# Nanobody replacements against a Desulfovibrio DsrE family protein

Target, a DsrE family protein from Desulfovibrio: MADALCLHIDANDPARLRLALKNARNYLTVVGEAPVTLLANGPAVNLFTAPNPELEAMAAELTGKGVRIELCQFALNEHKITPEQLWSCCTVVPAGMGALVEMQRKGYAYVKP

Starting nanobody (VHH): QVQLQESGGGLVQAGGSLRLSCAASGRIFSNYPMGWFRQAPGKEREFVATVDGRFDEIVYADFVKGRFTLSRDNAKNMVYLQMNSLKPEDTAVYYCGASRNEYDTDSSSGINYWGQGTQVTVSS

Computed backbone of the complex, before any changes:
């Protein structure tokens, strides 16, 4: 497998999410297979509850190819988001920063689009 | 939604082996933590083993003591529990579970989706 990639977003900005998803897709297109995780914390967690069929479909496509989308539980609590509101392609980590540290310890390259 | 169906239960003599299977259907489940729990009559459902979705790390309950092995086949959407050296106290209904959370998966309260269960009976 190619080198692992962590994409990190924290702004409630659909353009930022689109860029991150395109970055993940382009990376996998070039390298074939690699661990890729998109980690969202802060206000960005709202993006994954919003009605956005294009972005949700793109996220589902990438998750079907093994991309992980991880959301910070502390951020979900702050923004009063319940698990039922999230796109099905998402999973939840206890703390976004903890997840980022752990990925870097495992050799993920860190990128914040 | 995720749908889970267990199979492979049955009657076996003490010291014997069984392999439980969990077939997942619906959406892609390879990114969800999954695992096995069991419930004996009159007891609470207890944790047996889980595999996380982040790094495929496996955690076993202490009572397993190397007798059970959890494995996952993402291509077939299958999770397995190989149970060796079975004892009468292993008699229970075994449930497959899956979670949206990457934590608390060693507790039944942390599991979002359950299968219907498969009976394992170990005779003396």
């Amino acid at each position: 497998m190619a080198d692992a990639l962590c994409l990190h977003i924290d702004a409630n900005d659909p353009a930022r999410l689109r860029l991150a998803l395109k970055n993940a897709r382009n990376y996998l297109t070039v390298v074939g297979e690699a661990p890729v995780t998109l980690l969202a914390n802060g206000p960005a967690v709202n993006l994954f509850t919003a009605p956005n069929p294009e972005l949700e479909a793109m996220a589902a496509e990438l998750t079907g190819k093994g991309v992980r989308i991880e959301l910070c539980q502390f951020a979900l609590n702050e923004h009063k988001i319940t698990p039922e509101q999230l796109w099905s392609c998402c999973t939840v980590v206890p703390a976004g920063m903890g997840a980022l540290v752990e990925m870097q310890r495992k050799g993920y390259a860190y990128v914040k689009p | 939604q995720v749908q889970l169906q267990e199979s492979g239960g049955g009657l076996v003599q003490a010291g014997g082996s069984l392999r439980l299977s969990c077939a997942a259907s619906g959406r892609i489940f390879s990114n969800y933590p999954m695992g096995w729990f069991r419930q004996a009559p009159g007891k609470e459902r207890e944790f047996v083993a889980t595999v996380d979705g982040r790094f495929d790390e496996i955690v076993y309950a202490d009572f397993v003591k190397g007798r059970f092995t959890l494995s996952r086949d993402n291509a077939k959407n299958m999770v397995y529990l190989q149970m060796n050296s079975l004892k009468p106290e292993d008699t229970a209904v075994y449930y497959c579970g899956a979670s949206r959370n990457e934590y608390d998966t060693d507790s039944s309260s942390g599991i979002n989706y359950w299968g219907q269960g498969t009976q394992v009976t170990v005779s003396s």

The site centres on target strand residues R68, E70 and T91 to V93, flanked by helices and the loop around target S88. The binder's CDR1 meets that loop, CDR2 faces the charged target residues R68, E70, E102 and K106, and CDR3 pairs with the backbone of target V92.

Binding has not been measured, and all structures and outcomes here are computed predictions. Numbering is sequential along each chain rather than by an antibody scheme, and residues belong to the binder unless marked as the target's.

## 1. N101->R + E102->H

This candidate's predicted affinity rises greatly over that of the starting design. In CDR3, H102 gives up the glutamate's salt bridge to target R68 but keeps the hydrogen bonds to target T91 and the V92 backbone. Position 101 only grazes the target before and after. Among other shifts, target R68 trades a hydrogen bond with the binder's N31 backbone for one with its R54 backbone. Neither replacement can be credited alone, and both carry forward.

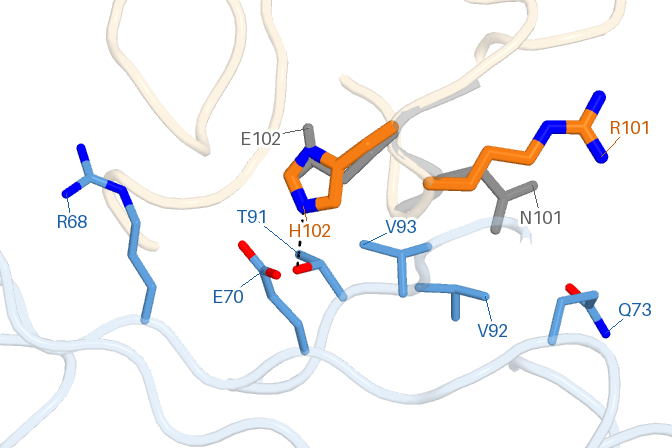
N101->R + E102->H, with old side chains in gray, new ones in orange and target residues, including R68, T91 and V92, in blue. In every panel, a dashed line is a polar contact in that particular model; the text goes by what most predictions agree on, which may be fewer bonds.

## 2. H102->Y + Y103->W

With H102->Y + Y103->W, predicted binding deteriorates sharply versus the best design so far. Beforehand, H102 hydrogen-bonds to target T91 and V92, while Y103 bonds to target Q73 and rests on target P94. The candidate cannot be placed reliably, so the contacts of the two larger rings are unknown. The pair is dropped.

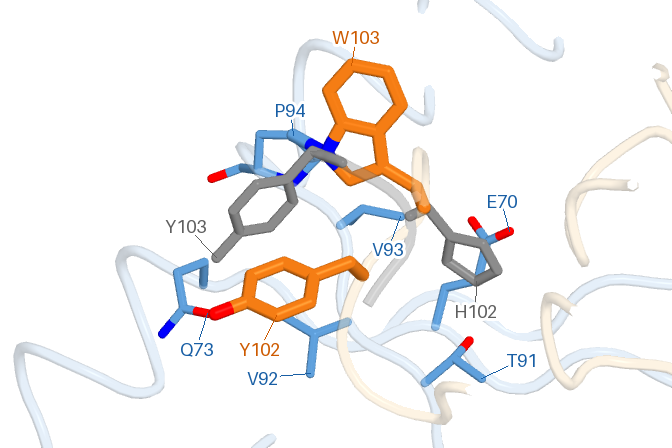
H102->Y + Y103->W beside target Q73 and T91 to P94.

## 3. N31->L + R100->K

The binder bearing N31->L + R100->K is expected to stick less well than the best design so far. L31 lies against target C89 but lacks the asparagine's hydrogen bond to its backbone. K100 keeps the bonds to target C90 and V92 and reaches target P83, but loses the bond to the target W87 backbone. D56 also loses a salt bridge to target R68. These polar losses may explain the decline, and neither replacement stays.

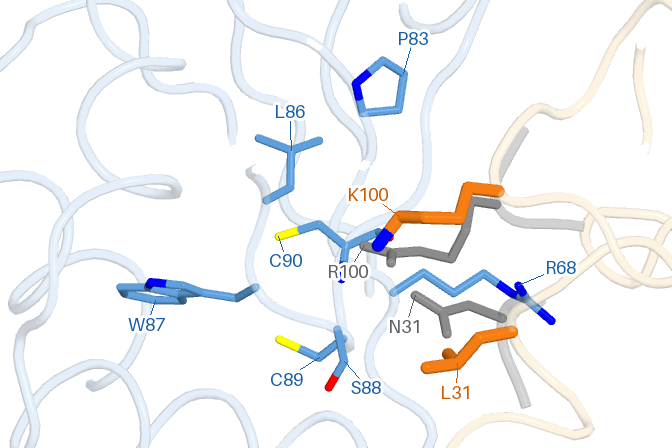
N31->L + R100->K with target R68, P83 and L86 to C90.

## 4. S30->Q + F55->A

S30->Q + F55->A is a probable impairment to modelled binding. Position 30 remains peripheral with either side chain. In CDR2, F55 nestles against target E102, M103, K106 and Y108, whereas alanine just brushes target K106. Losing the ring's broad contact is a plausible cause, though it is not tested alone. Both replacements are set aside.

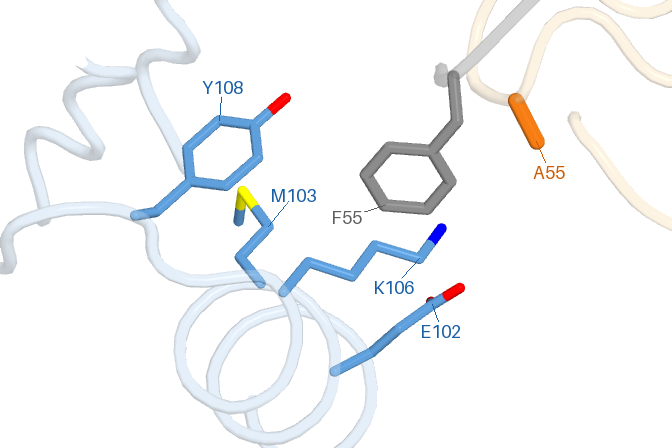
F55->A against target E102, M103, K106 and Y108.

## 5. Y103->W

Y103->W in CDR3 favors predicted binding over the best design so far. The tyrosine's hydrogen bond to target Q73 disappears, but the indole spreads over target Q73, V92, V93 and P94. Covering this largely nonpolar patch seems worth more than the bond, and W103 carries forward. The result also points to H102->Y as the liability in candidate 2, at least alongside W103.

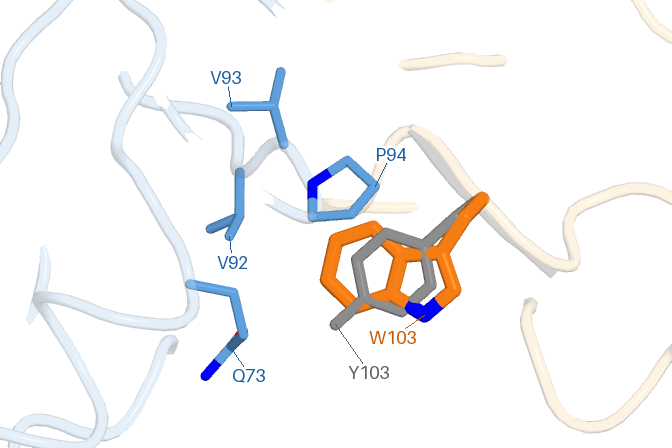
Y103->W with target Q73, V92, V93 and P94.

## 6. D56->W + R101->Y

The computed affinity of the D56->W + R101->Y variant falls steeply. W56 still touches target R68 but cannot form the aspartate's salt bridge. Y101 settles against target P83 and V92, where arginine makes little contact. The lost charge pair may outweigh that added packing, and the candidate is discarded.

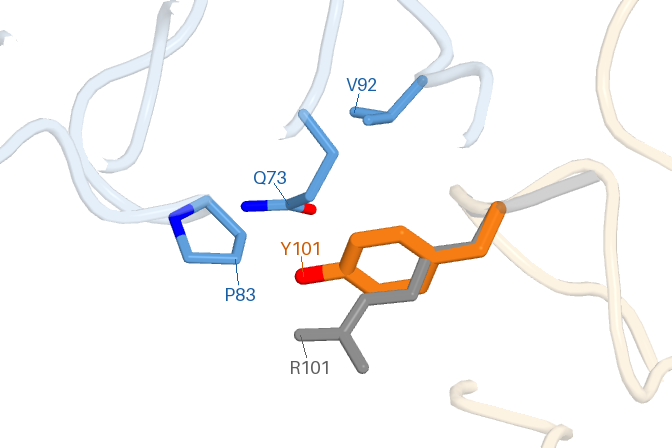
R101->Y near target Q73, P83 and V92.

## 7. R54->Y + R101->N

With R54->Y + R101->N, modelled binding deteriorates greatly versus the best design so far. R54 forms salt bridges with target E70 and E102, which neutral tyrosine cannot reproduce, while R101 only skims target V92. No dependable pose emerges, so blaming the lost bridges is an inference from the old contacts. Both arginines stay.

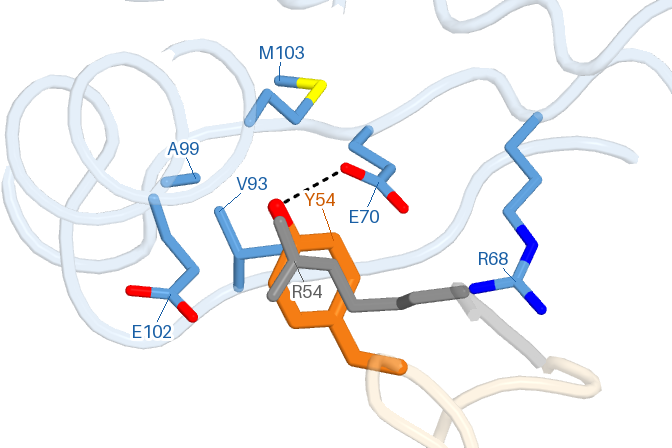
R54->Y amid target R68, E70, V93 and E102.

## 8. G53->D + F55->R

The binder bearing G53->D + F55->R is predicted to hold far more weakly than the best design so far, and its placement is uncertain. The G53 backbone hydrogen-bonds to target R68, and there may be little room for a side chain. Arginine at 55 would swap a well-packed ring for a positive charge near target K106. Either could hurt, and neither is kept.

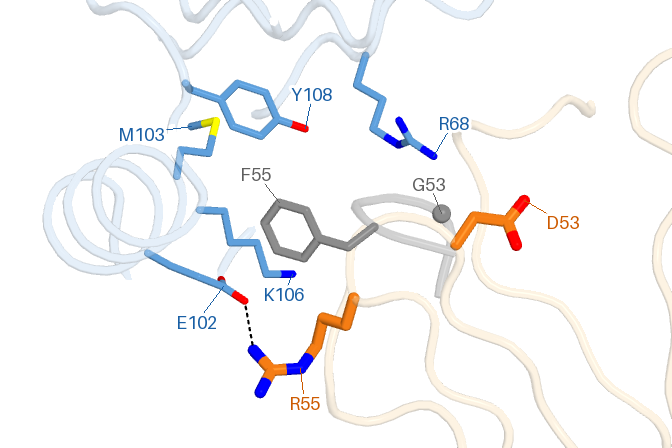
G53->D + F55->R with target R68, M103, K106 and Y108.

## 9. R54->T

R54->T is a probable large impairment to predicted binding. Threonine preserves the backbone hydrogen bond to target R68, bonds to target E70 and touches target M103. However, the salt bridges to target E70 and E102 vanish, along with the packing against target V93. A short polar group apparently cannot stand in for a long cation spanning both acids, so R54 remains.

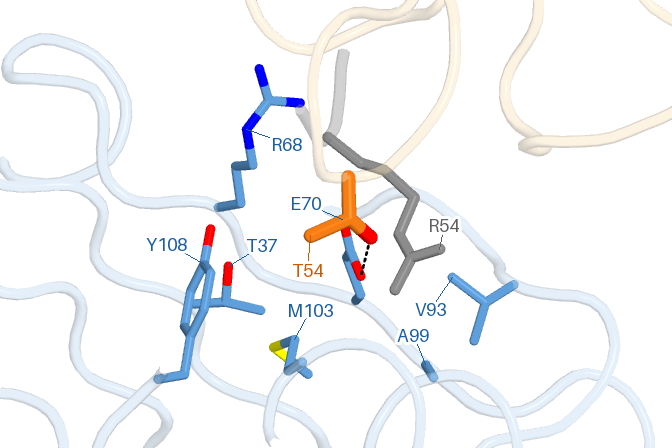
R54->T with target R68, E70, V93 and M103.

## 10. F29->W + N31->S

F29->W + N31->S in CDR1 favors computed binding over the best design so far. W29 retains the phenylalanine's contacts with target A60, T63, S88 and C89, adds target G64, and hydrogen-bonds to both the backbone and side chain of target S88. Unlike a phenyl ring, an indole has an NH to donate. S31 loses the bond to the target C89 backbone and makes only glancing contact. The tryptophan's effect is not isolated, and both replacements carry forward.

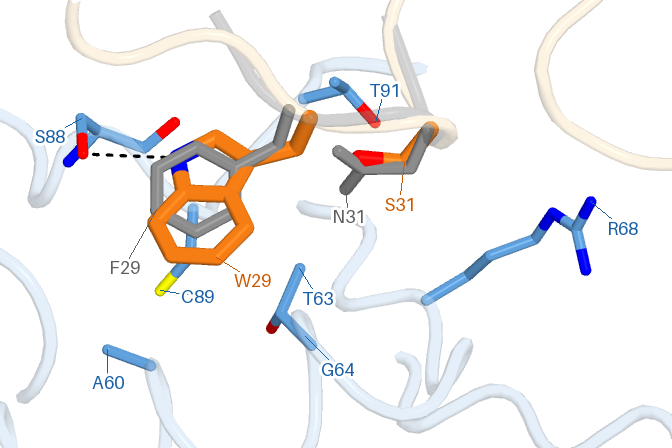
F29->W + N31->S beside target A60, T63, G64, S88 and C89.

## 11. R27->H

The R27->H variant's predicted affinity decreases. R27 leans on target S88 and hydrogen-bonds to it, whereas histidine hardly makes contact. Losing this hold on the target loop is the likely cost, and R27 is retained.

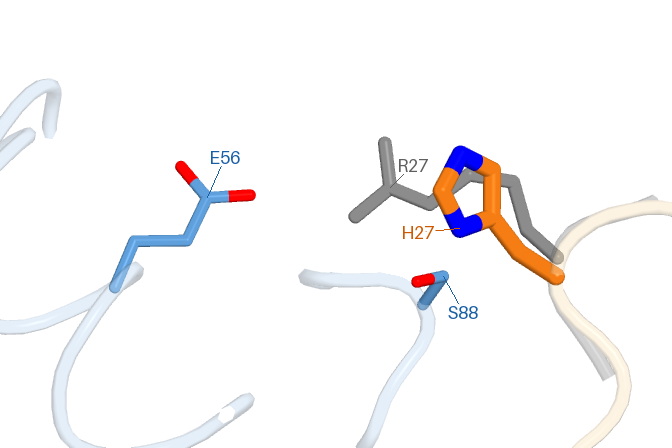
R27->H near target E56 and S88.

## 12. W29->F + S31->L

With W29->F + S31->L, expected binding deteriorates markedly versus the best design so far. The tryptophan's packing and its bonds to target S88 are gone, and F29 now finds no stable contact, unlike in its earlier setting. L31 presses on target T63 and R68, while R54 loses its backbone bond to target R68. Leucine may displace CDR1, which would fit candidate 3, but it is never tested alone. The pair is rejected.

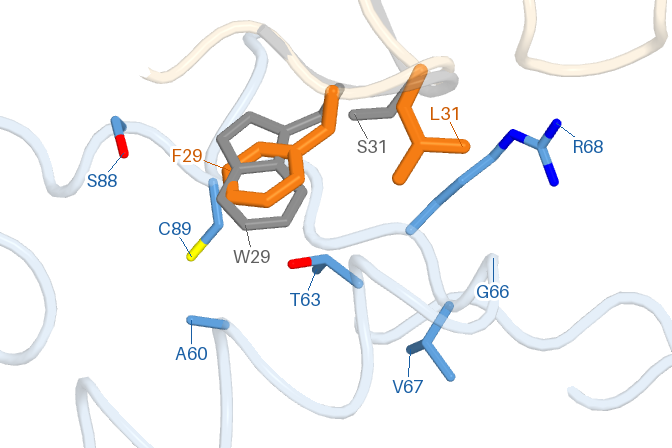
W29->F + S31->L with target A60, T63, R68 and S88.

## 13. R54->Y

The binder bearing only R54->Y is modelled to stick much less well than the best design so far. Tyrosine removes the side chain that bridges target E70 and E102 and lies along target V93 and A99, and no reliable pose results. This replacement is therefore damaging even without its partner from candidate 7. As with threonine, the missing charge is a likely reason, and R54 stays.

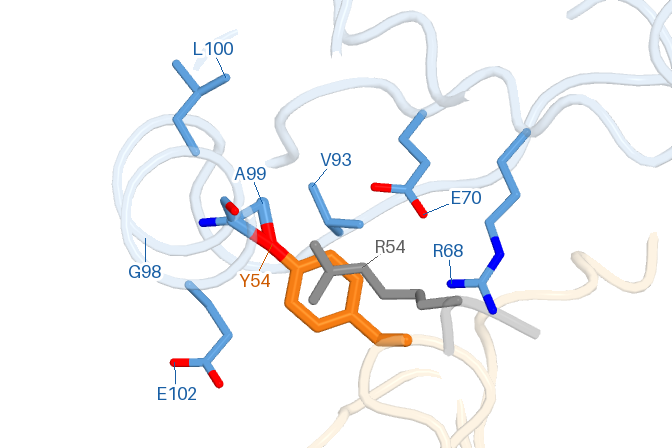
R54->Y with target E70, V93, A99 and E102.

## 14. S31->K + Y32->N

S31->K + Y32->N is a probable severe impairment to computed binding. S31 contributes little contact, but Y32 hydrogen-bonds to the target S88 backbone and rests on target T91. Asparagine may be too short to do both, and lysine may be repelled by target R68. Without a trustworthy pose these remain guesses, and neither replacement is adopted.

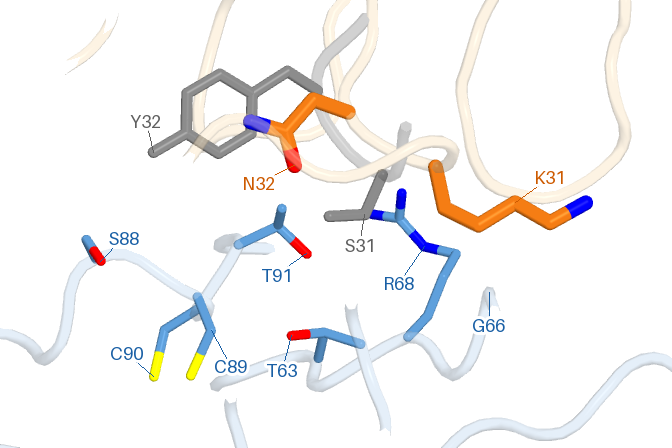
S31->K + Y32->N near target T63, R68, S88 and T91.

## 15. R27->D + R101->Y

R27->D + R101->Y has a roughly neutral influence on predicted binding. D27 loses the hydrogen bond to target S88 but, unlike histidine, stays packed against it. Y101 again adds contact with target P83 and V92. The two effects may be small or may cancel. Tolerance of Y101 here casts more suspicion on D56->W in candidate 6. The best design so far is unchanged.

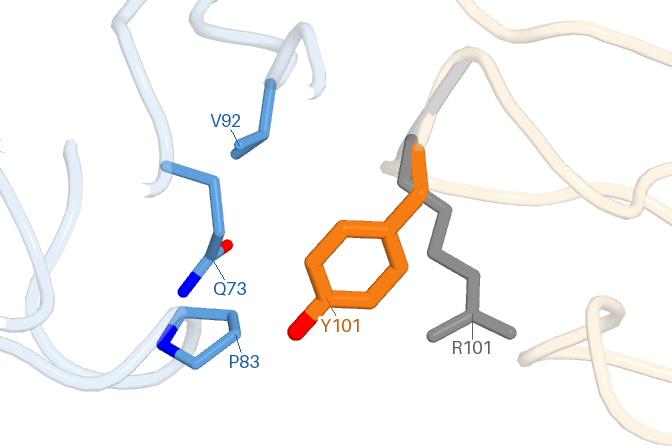
R101->Y beside target Q73, P83 and V92.

## 16. Y32->R

The Y32->R variant's modelled affinity drops greatly, and its position on the target is unresolved. Arginine can donate hydrogen bonds, but it presumably lacks the rigid shape that lets tyrosine lie on target T91 while bonding to the target S88 backbone. Y32 is kept.

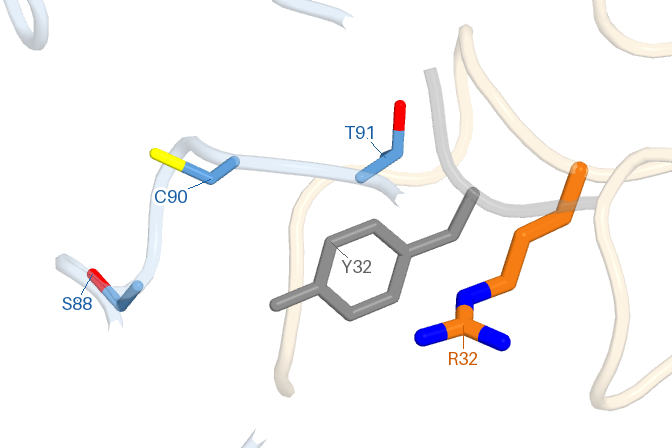
Y32->R with target S88, C90 and T91.

## 17. R100->S + W103->M

With R100->S + W103->M, predicted binding deteriorates heavily versus the best design so far. Serine is probably too short for the arginine's bonds to the backbone of target W87 and C90. Methionine offers less flat surface than tryptophan to target Q73 and V92 to P94. The new contacts cannot be established or the two effects separated, and both replacements are dropped.

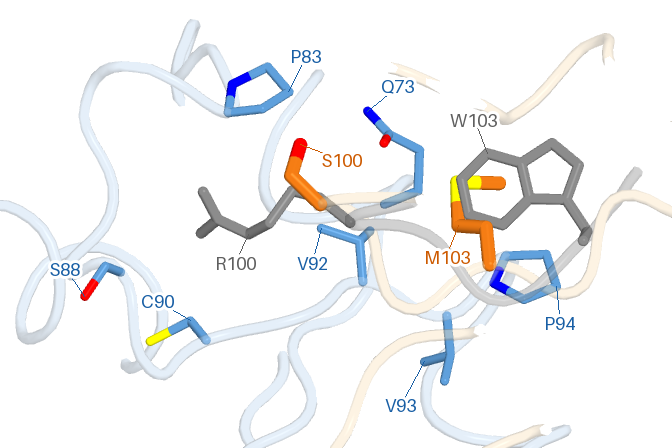
R100->S + W103->M laid onto the earlier design's pose, with target Q73, S88, C90 and V92 to P94.

## The best design and what the target wants

Candidate 10 is the best overall, carrying F29->W + N31->S + N101->R + E102->H + Y103->W. It is predicted to bind far better than the starting design, with a confidently modelled interface.

Final sequence: QVQLQESGGGLVQAGGSLRLSCAASGRIWSSYPMGWFRQAPGKEREFVATVDGRFDEIVYADFVKGRFTLSRDNAKNMVYLQMNSLKPEDTAVYYCGASRRHWDTDSSSGINYWGQGTQVTVSS

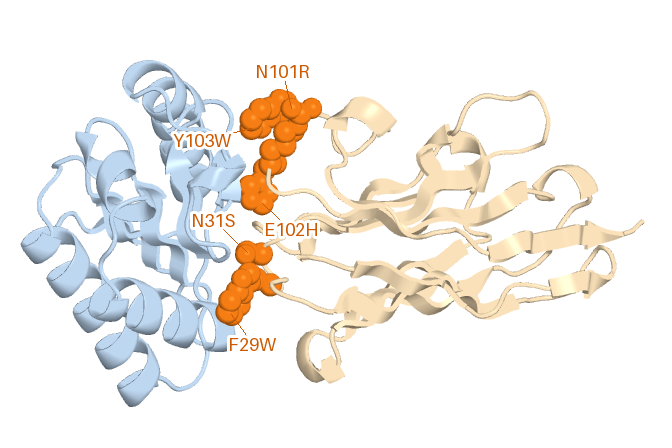
The whole final complex, with the target in pale blue, the binder in pale orange and side chains that differ from the start as orange spheres.

In CDR1, the predictions favor aromatic side chains that also hydrogen-bond to target S88, namely W29 and Y32, supported by R27 and accompanied by a small serine at 31. In CDR2, they favor complementary charges: above all R54 between target E70 and E102, with D56 facing target R68 and the unvaried E57 facing target K106. G53 and the ring of F55 complete that surface. In CDR3, they favor R100 bonding to the target loop's backbone, histidine at 102 along the target strand, and tryptophan at 103 over the nonpolar patch. Position 101 appears more permissive.

The clearest replacements to avoid are threonine or tyrosine at 54, arginine at 32, histidine at 27, and tyrosine at 102 beside W103. Evidence from paired replacements is less certain, but it argues against leucine or lysine at 31, adding charge at 53, removing the ring at 55 or the acid at 56, and shrinking 100 or 103.